The starting design was a 91-residue minibinder set against a Phage-Barnase-EndoU-ColicinE5/D-RelE like nuclease 2 domain-containing protein from the Parcubacteria group, possibly one domain of it. Nothing was measured; all structures and outcomes here were computed.

Target sequence: MFDNNTHCPYYWIKERFVSPFGTIELTAEREKHIVLFHPEVRGQRKHVNATLAEPEVIRRSRFDPKVFILYRMISQGKYLAVVVKTNHRNFILTAYLTRNIQQS

Starting binder: MSAKELISKIEKAFLSDDDEAFKDAASSLKNFLSDPKVSRKSKRYVIQNVSPFLAAVAPEKSSKDYKRYRRLYRILEFYALKLGFGNENNQ

Computed backbone of the complex, before any changes:
């Protein structure tokens, strides 16, 4: 078969991660969002994996009970935050570097 | 208005019951991001701080907050694209 079309079967799901919530998915659309708004996360793949697999702090969103923010320190005073929506399938909503953890 | 003051204004207005305050904050955001006198660095700073707030609020389409969320998201997306932030060599 020589069909090298651009429509990969996994086009909508770029990557899957292990986490305390089970498998968390990163879609192509969410990856584009992260690159657009938070390009500093590009190149932090090891830290994204570690943050999702072994978060140091987990906070539930004050605004949506299905949304959680997972934090892990990546350097002194700086955290990677990965925001996930949990439901039947769990998805990354965004990721960014921050000096602040959501309180409570 | 400084970038930090704008971010605070947006977050406060988003969470308030005052729709006119929200409309004013959304207009302030658009004016800031479209103003040629505002540095590219300041515009990036605002976008990068408002975006995480919007992810944390993440309202369902049925939520009363969805219209406000979508308005702010569209402003951020439009100016991030217009300013080329996602297409830069990563610094």
């Amino acid at each position: 078969m020589f069909d090298n079309n651009t429509h990969c079967p996994y086009y909508w799901i770029k990557e899957r991660f292990v986490s305390p919530f089970g498998t968390i998915e990163l879609t192509a659309e969410r990856e584009k969002h992260i690159v657009l708004f938070h390009p500093e996360v590009r190149g932090q793949r090891k830290h994204v994996n570690a943050t999702l697999a072994e978060p140091e702090v987990i906070r539930r969103s004050r605004f949506d009970p299905k949304v959680f923010i997972l934090y892990r320190m990546i350097s002194q005073g700086k955290y990677l935050a990965v925001v996930v929506k949990t439901n039947h399938r769990n998805f990354i909503l965004t990721a960014y570097l921050t000096r602040n953890i959501q309180q409570s | 208005m400084s970038a930090k003051e704008l971010i605070s204004k947006i977050e406060k207005a988003f969470l308030s019951d005052d729709d006119e305050a929200f409309k004013d904050a959304a207009s302030s955001l658009k004016n800031f991001l479209s103003d040629p006198k505002v540095s590219r660095k300041s515009k990036r700073y605002v976008i990068q701080n408002v975006s995480p707030f919007l992810a944390a609020v993440a309202p369902e389409k049925s939520s009363k907050d969805y219209k406000r969320y979508r308005r702010l998201y569209r402003i951020l997306e439009f100016y991030a694209l217009k300013l080329g932030f996602g297409n830069e060599n990563n610094q």

The binder's third helix lay across target F37, H38, Y96 and F63, while its fourth met target H33, L36 and F37. Between them, binder E60 formed a salt bridge with target K85. Each step changed the best binder so far, called the parent sequence.

Step 1 was P52->I in helix 3, where proline rested against target H38 and Y96. Binding-wise, the variant was predicted to be greatly improved, and it became the parent sequence. Isoleucine kept both partners, although binder Q48 lost its hydrogen bond to target E40. Replacing proline probably steadied the helix while offering the two rings a good nonpolar surface.

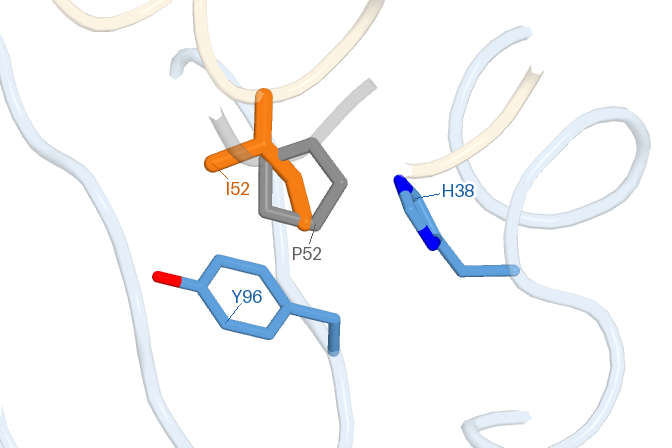
P52->I beside target H38 and Y96, with the old side chain gray, the new one orange and target residues blue. In every panel, a dashed line is a polar contact in that particular model; a bond that most other predictions lack is treated as absent in the text.

Step 2 was P59->N + A80->I + L81->V. Loop residue P59 had no lasting contact; in helix 4, A80 touched target L36 and F37, and L81 touched target L36. This form was predicted to grip far less tightly and was dropped. It could not be placed reliably, so crowding at position 80 remained only a guess.

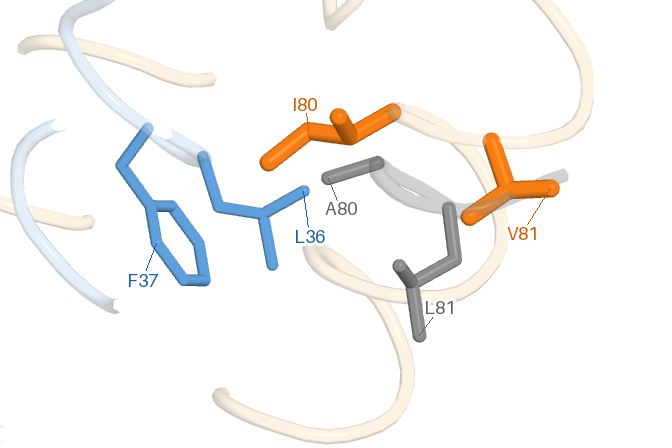
A80->I + L81->V with target L36 and F37.

Step 3 was A58->R, at a loop residue whose backbone hydrogen-bonded to target K85. In the model it bound much like the parent sequence, which was retained. Arginine sat near the similarly charged target R30, and the salt bridge to target K85 and a backbone bond to target S61 disappeared. A new contact between binder A55 and target L93 may have compensated.

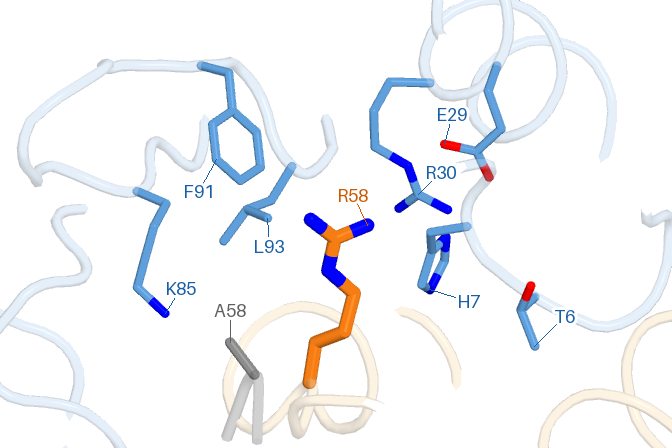
A58->R near target R30, K85 and L93.

Step 4 was L54->P, at a helix 3 position without a steady target partner. The variant showed much poorer predicted binding and was discarded. No dependable pose emerged. Proline lacks the backbone hydrogen that a helix needs, so it probably distorted the main binding helix.

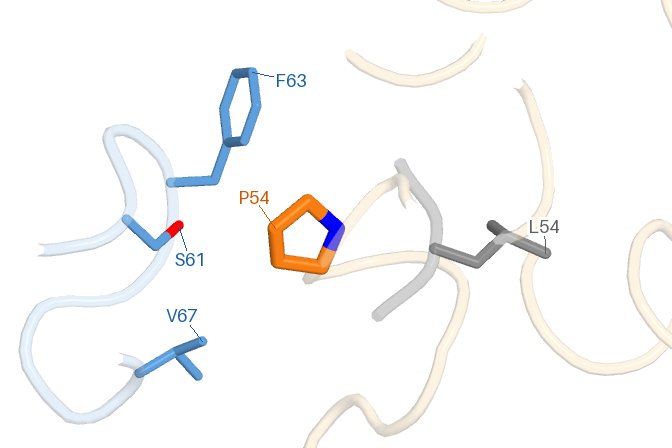
L54->P overlaid on the earlier pose, with target S61, F63 and V67.

Step 5 was F85->M, in the loop after helix 4, where phenylalanine only grazed target L36 and P39. Computed binding improved, and the substitution was carried forward. Methionine settled against target F37, perhaps because its flexible chain could reach where a rigid ring could not.

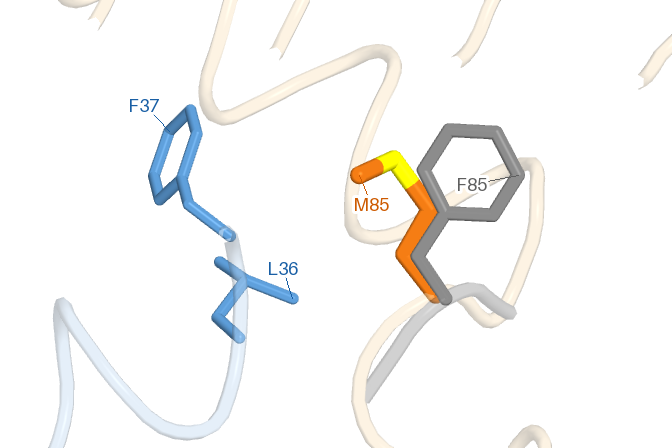
F85->M with target L36 and F37.

Step 6 was F53->V + A58->E + E77->T. F53 in helix 3 leaned on target F63, A58 bonded to target K85, and E77 in helix 4 skimmed target L36 and F37. This form gripped less tightly in the model and was set aside. V53 still met target F63, E58 merely brushed target K85 and L93, and T77 stayed marginal. Binder E11 gained contacts with target R62 and F63, and binder S51 with target H38, but losing the ring or the backbone bond may have outweighed them.

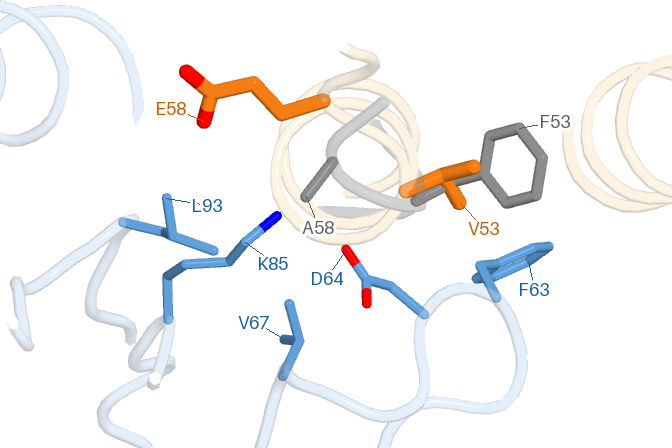
F53->V + A58->E with target F63, K85 and L93.

Step 7 was I52->V + E88->D + N90->S. I52 touched target H38 and Y96; in the tail, E88 grazed target P39 and N90 had no regular partner. The variant was expected to bind about as well as the parent sequence and was not adopted. Valine held only target Y96, while D88 and S90 lightly brushed target P39 and R42, respectively. A smaller branched hydrophobe apparently sufficed at 52.

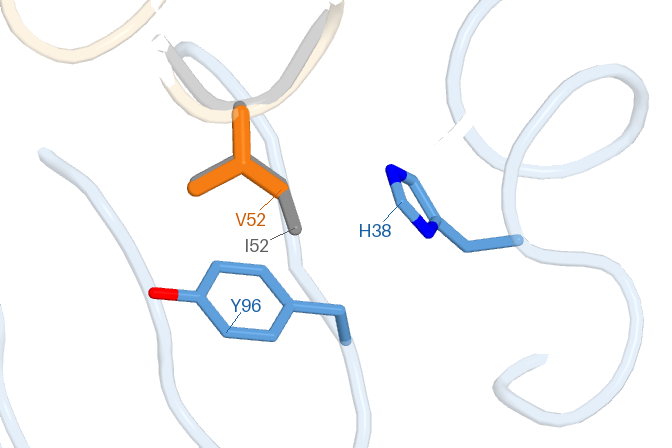
I52->V with target H38 and Y96.

Step 8 was Q48->E + I52->N + M85->I. Q48 in helix 3 bonded to the backbone of target F37 and touched target H38, I52 met target H38 and Y96, and M85 met target F37. The variant showed far poorer predicted binding and was dropped. Its placement was uncertain. An acid near target E40 or a polar group at 52 could have hurt, but no substitution was isolated.

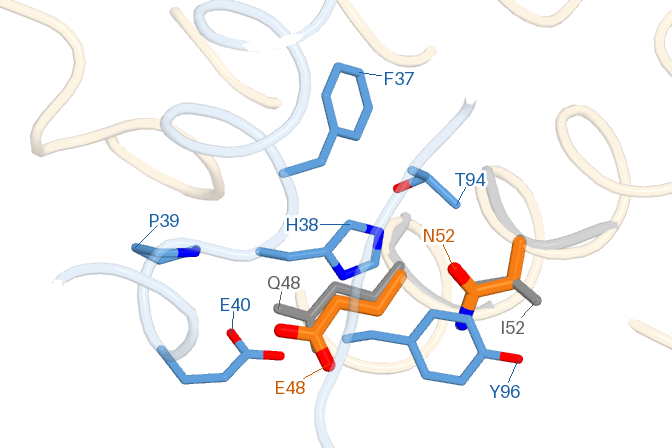
Q48->E + I52->N overlaid on the earlier pose, with target F37, H38, E40 and Y96.

Step 9 was L81->I, at a helix 4 contact with target L36. Predicted binding was essentially unchanged, and the parent sequence stood. Isoleucine made the same contact, suggesting that either aliphatic shape fitted.

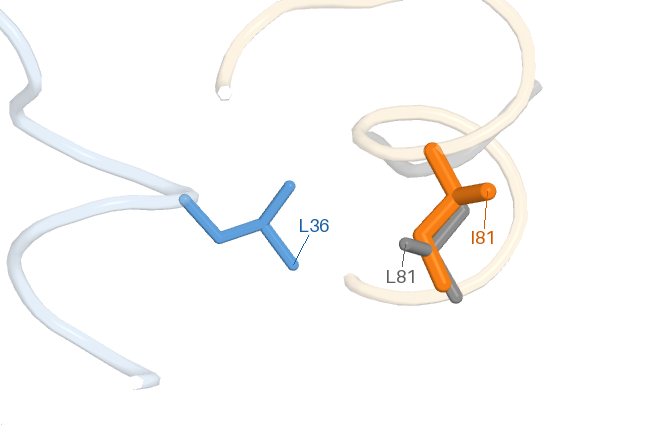
L81->I with target L36.

Step 10 was A56->L + A58->N + L81->I. A56 in helix 3 touched target F63 and made a backbone bond to target S61; A58 bonded to target K85, and L81 met target L36. This form was predicted to grip more tightly and became the parent sequence. L56 kept its bond and spread over target S61, F63, I69 and V83. N58 traded its bond for contact with target V67 and L93, and I81 stayed on target L36. Since L81->I alone had been neutral, the gain probably came from 56, 58 or both covering more of this largely nonpolar surface.

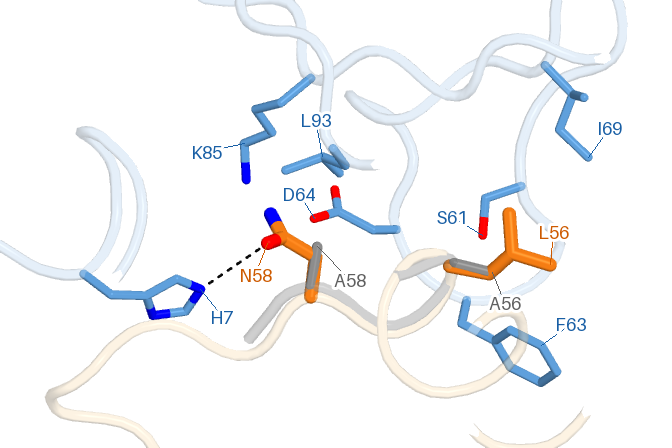
A56->L + A58->N with target S61, F63, I69 and L93.

Step 11 was Q48->E + A55->F + Y73->M. Q48 engaged target F37 and H38, A55 in helix 3 sat against target T94, and Y73 in helix 4 touched target H33 and F37, hydrogen-bonding to the histidine. The modelled variant bound far more loosely and was discarded. The hydrogen bonds from 48 and 73 vanished, and E48 approached the negative charge of target E40. F55 additionally reached target H33, while binder L56 no longer rested on target S61. Repulsion, lost bonds or bulk could each have contributed, despite new contacts from binder S51 and E77.

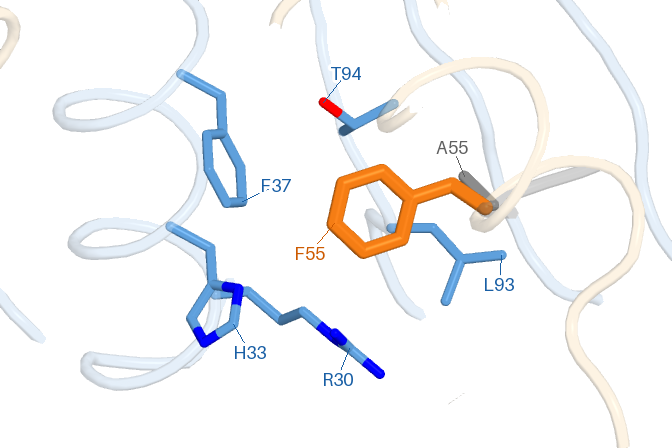
A55->F with target H33, F37 and T94.

Step 12 was E88->S, where the tail glanced off target P39. The variant showed about the same predicted binding and was not kept. Serine only brushed target R42, consistent with a peripheral position.

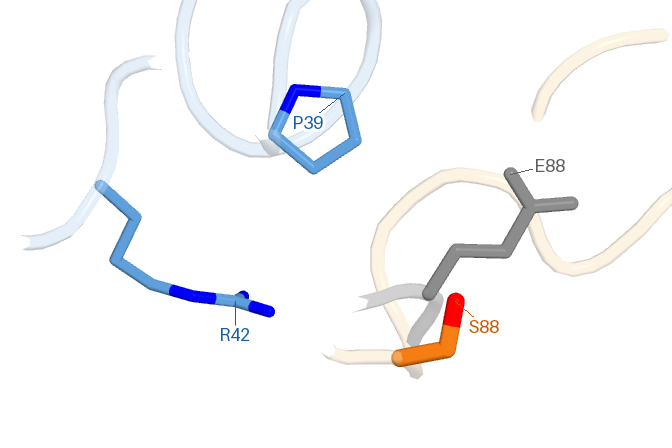
E88->S with target P39 and R42.

Step 13 was F53->Y, at the ring lying against target F63. Computed binding was little changed, leaving the parent sequence in place. Tyrosine preserved the contact, and its hydroxyl seemed to add nothing.

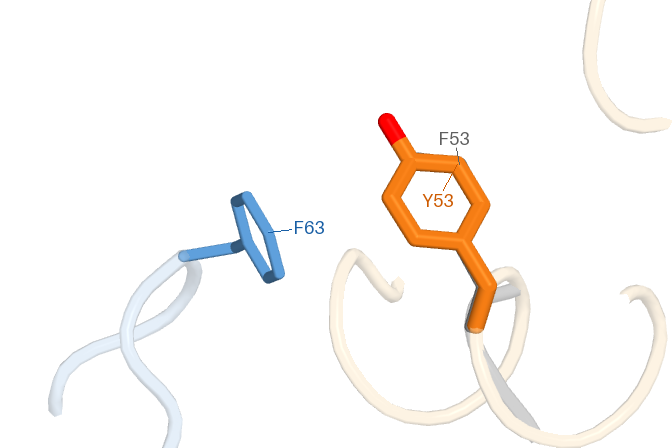
F53->Y with target F63.

Step 14 was E88->D, shortening the acid that grazed target P39. This form was predicted to grip about as tightly and was not adopted. Aspartate made the same faint contact, so length appeared unimportant.

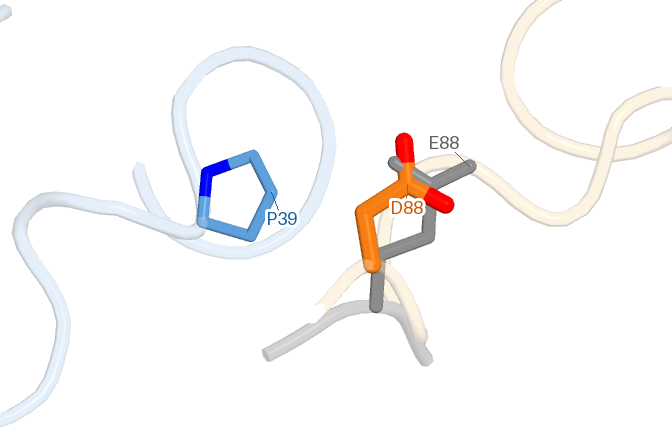
E88->D with target P39.

Step 15 was I47->L, where helix 3 pressed on target F37. The variant was expected to bind much like the parent sequence, which was retained. Leucine seemed an equivalent partner for the ring, and a new hydrogen bond from binder S51 to target H38 brought no evident benefit.

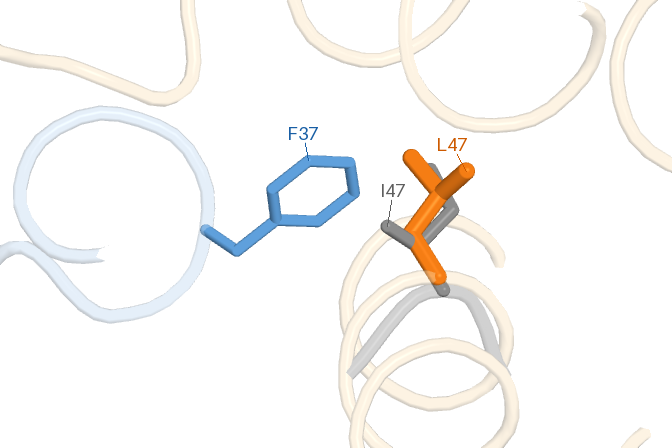
I47->L with target F37.

Step 16 was I10->V + I52->D + N58->R. I10 in helix 1 had no persistent contact, I52 met target H38 and Y96, and N58 met target V67 and L93. The variant showed poorer predicted binding and was dropped. V10 remained uninvolved, while D52 hydrogen-bonded to target H38 and still touched target Y96. R58 kept target L93 and made a backbone bond to target K85, but lay near positive target R30. Binder A55 and L56 lost target T94 and V83, respectively. The new charges may have unsettled the packing of helix 3, although arginine at 58 had been tolerated in step 3.

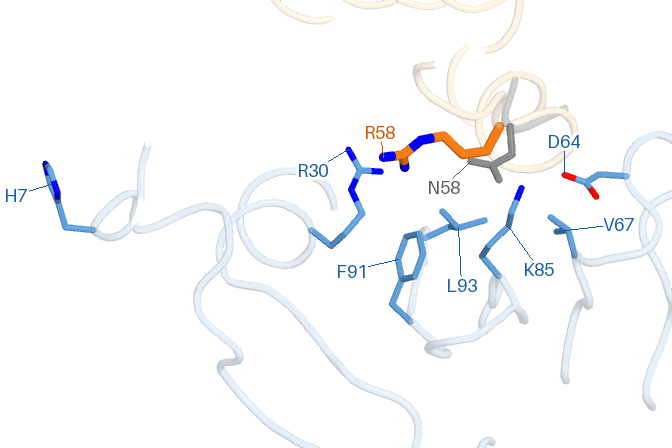
N58->R with target R30, V67, K85 and L93.

The best design came from step 10 and carried P52->I + A56->L + A58->N + L81->I + F85->M. It was predicted to bind far better than the start, with a confidently modelled interface.

Final binder: MSAKELISKIEKAFLSDDDEAFKDAASSLKNFLSDPKVSRKSKRYVIQNVSIFLALVNPEKSSKDYKRYRRLYRILEFYAIKLGMGNENNQ

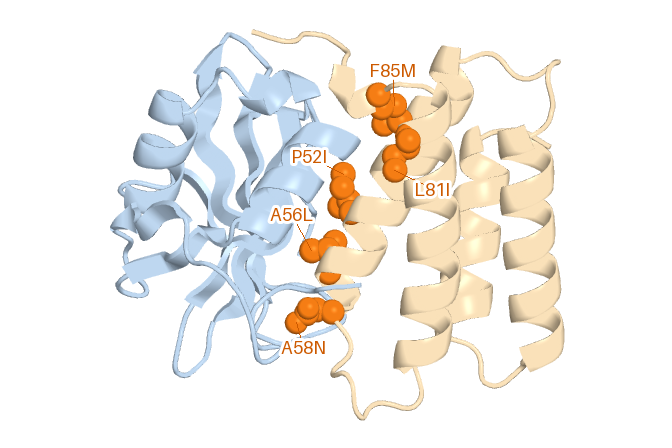
The final complex, with the target pale blue, the binder pale orange and side chains that differ from the start as orange spheres.

Overall, the predictions favored an unbroken helix 3 presenting nonpolar side chains. The clearest preference was isoleucine, or probably valine, at binder 52 against target Y96. Leucine at 56 and asparagine at 58 were favored as a pair over target F63, V67, I69, V83 and L93, and either phenylalanine or tyrosine served at 53. Around target L36 and F37, the models favored methionine at binder 85 and accepted leucine or isoleucine at 47 and 81, while 88 mattered little.

The predictions argued against proline at binder 52 or 54. Less certainly, since these substitutions came in groups, they also disfavored polar residues at 52, an acid at 48, added bulk at 55 or 80, and loss of the hydrogen-bonding tyrosine at 73.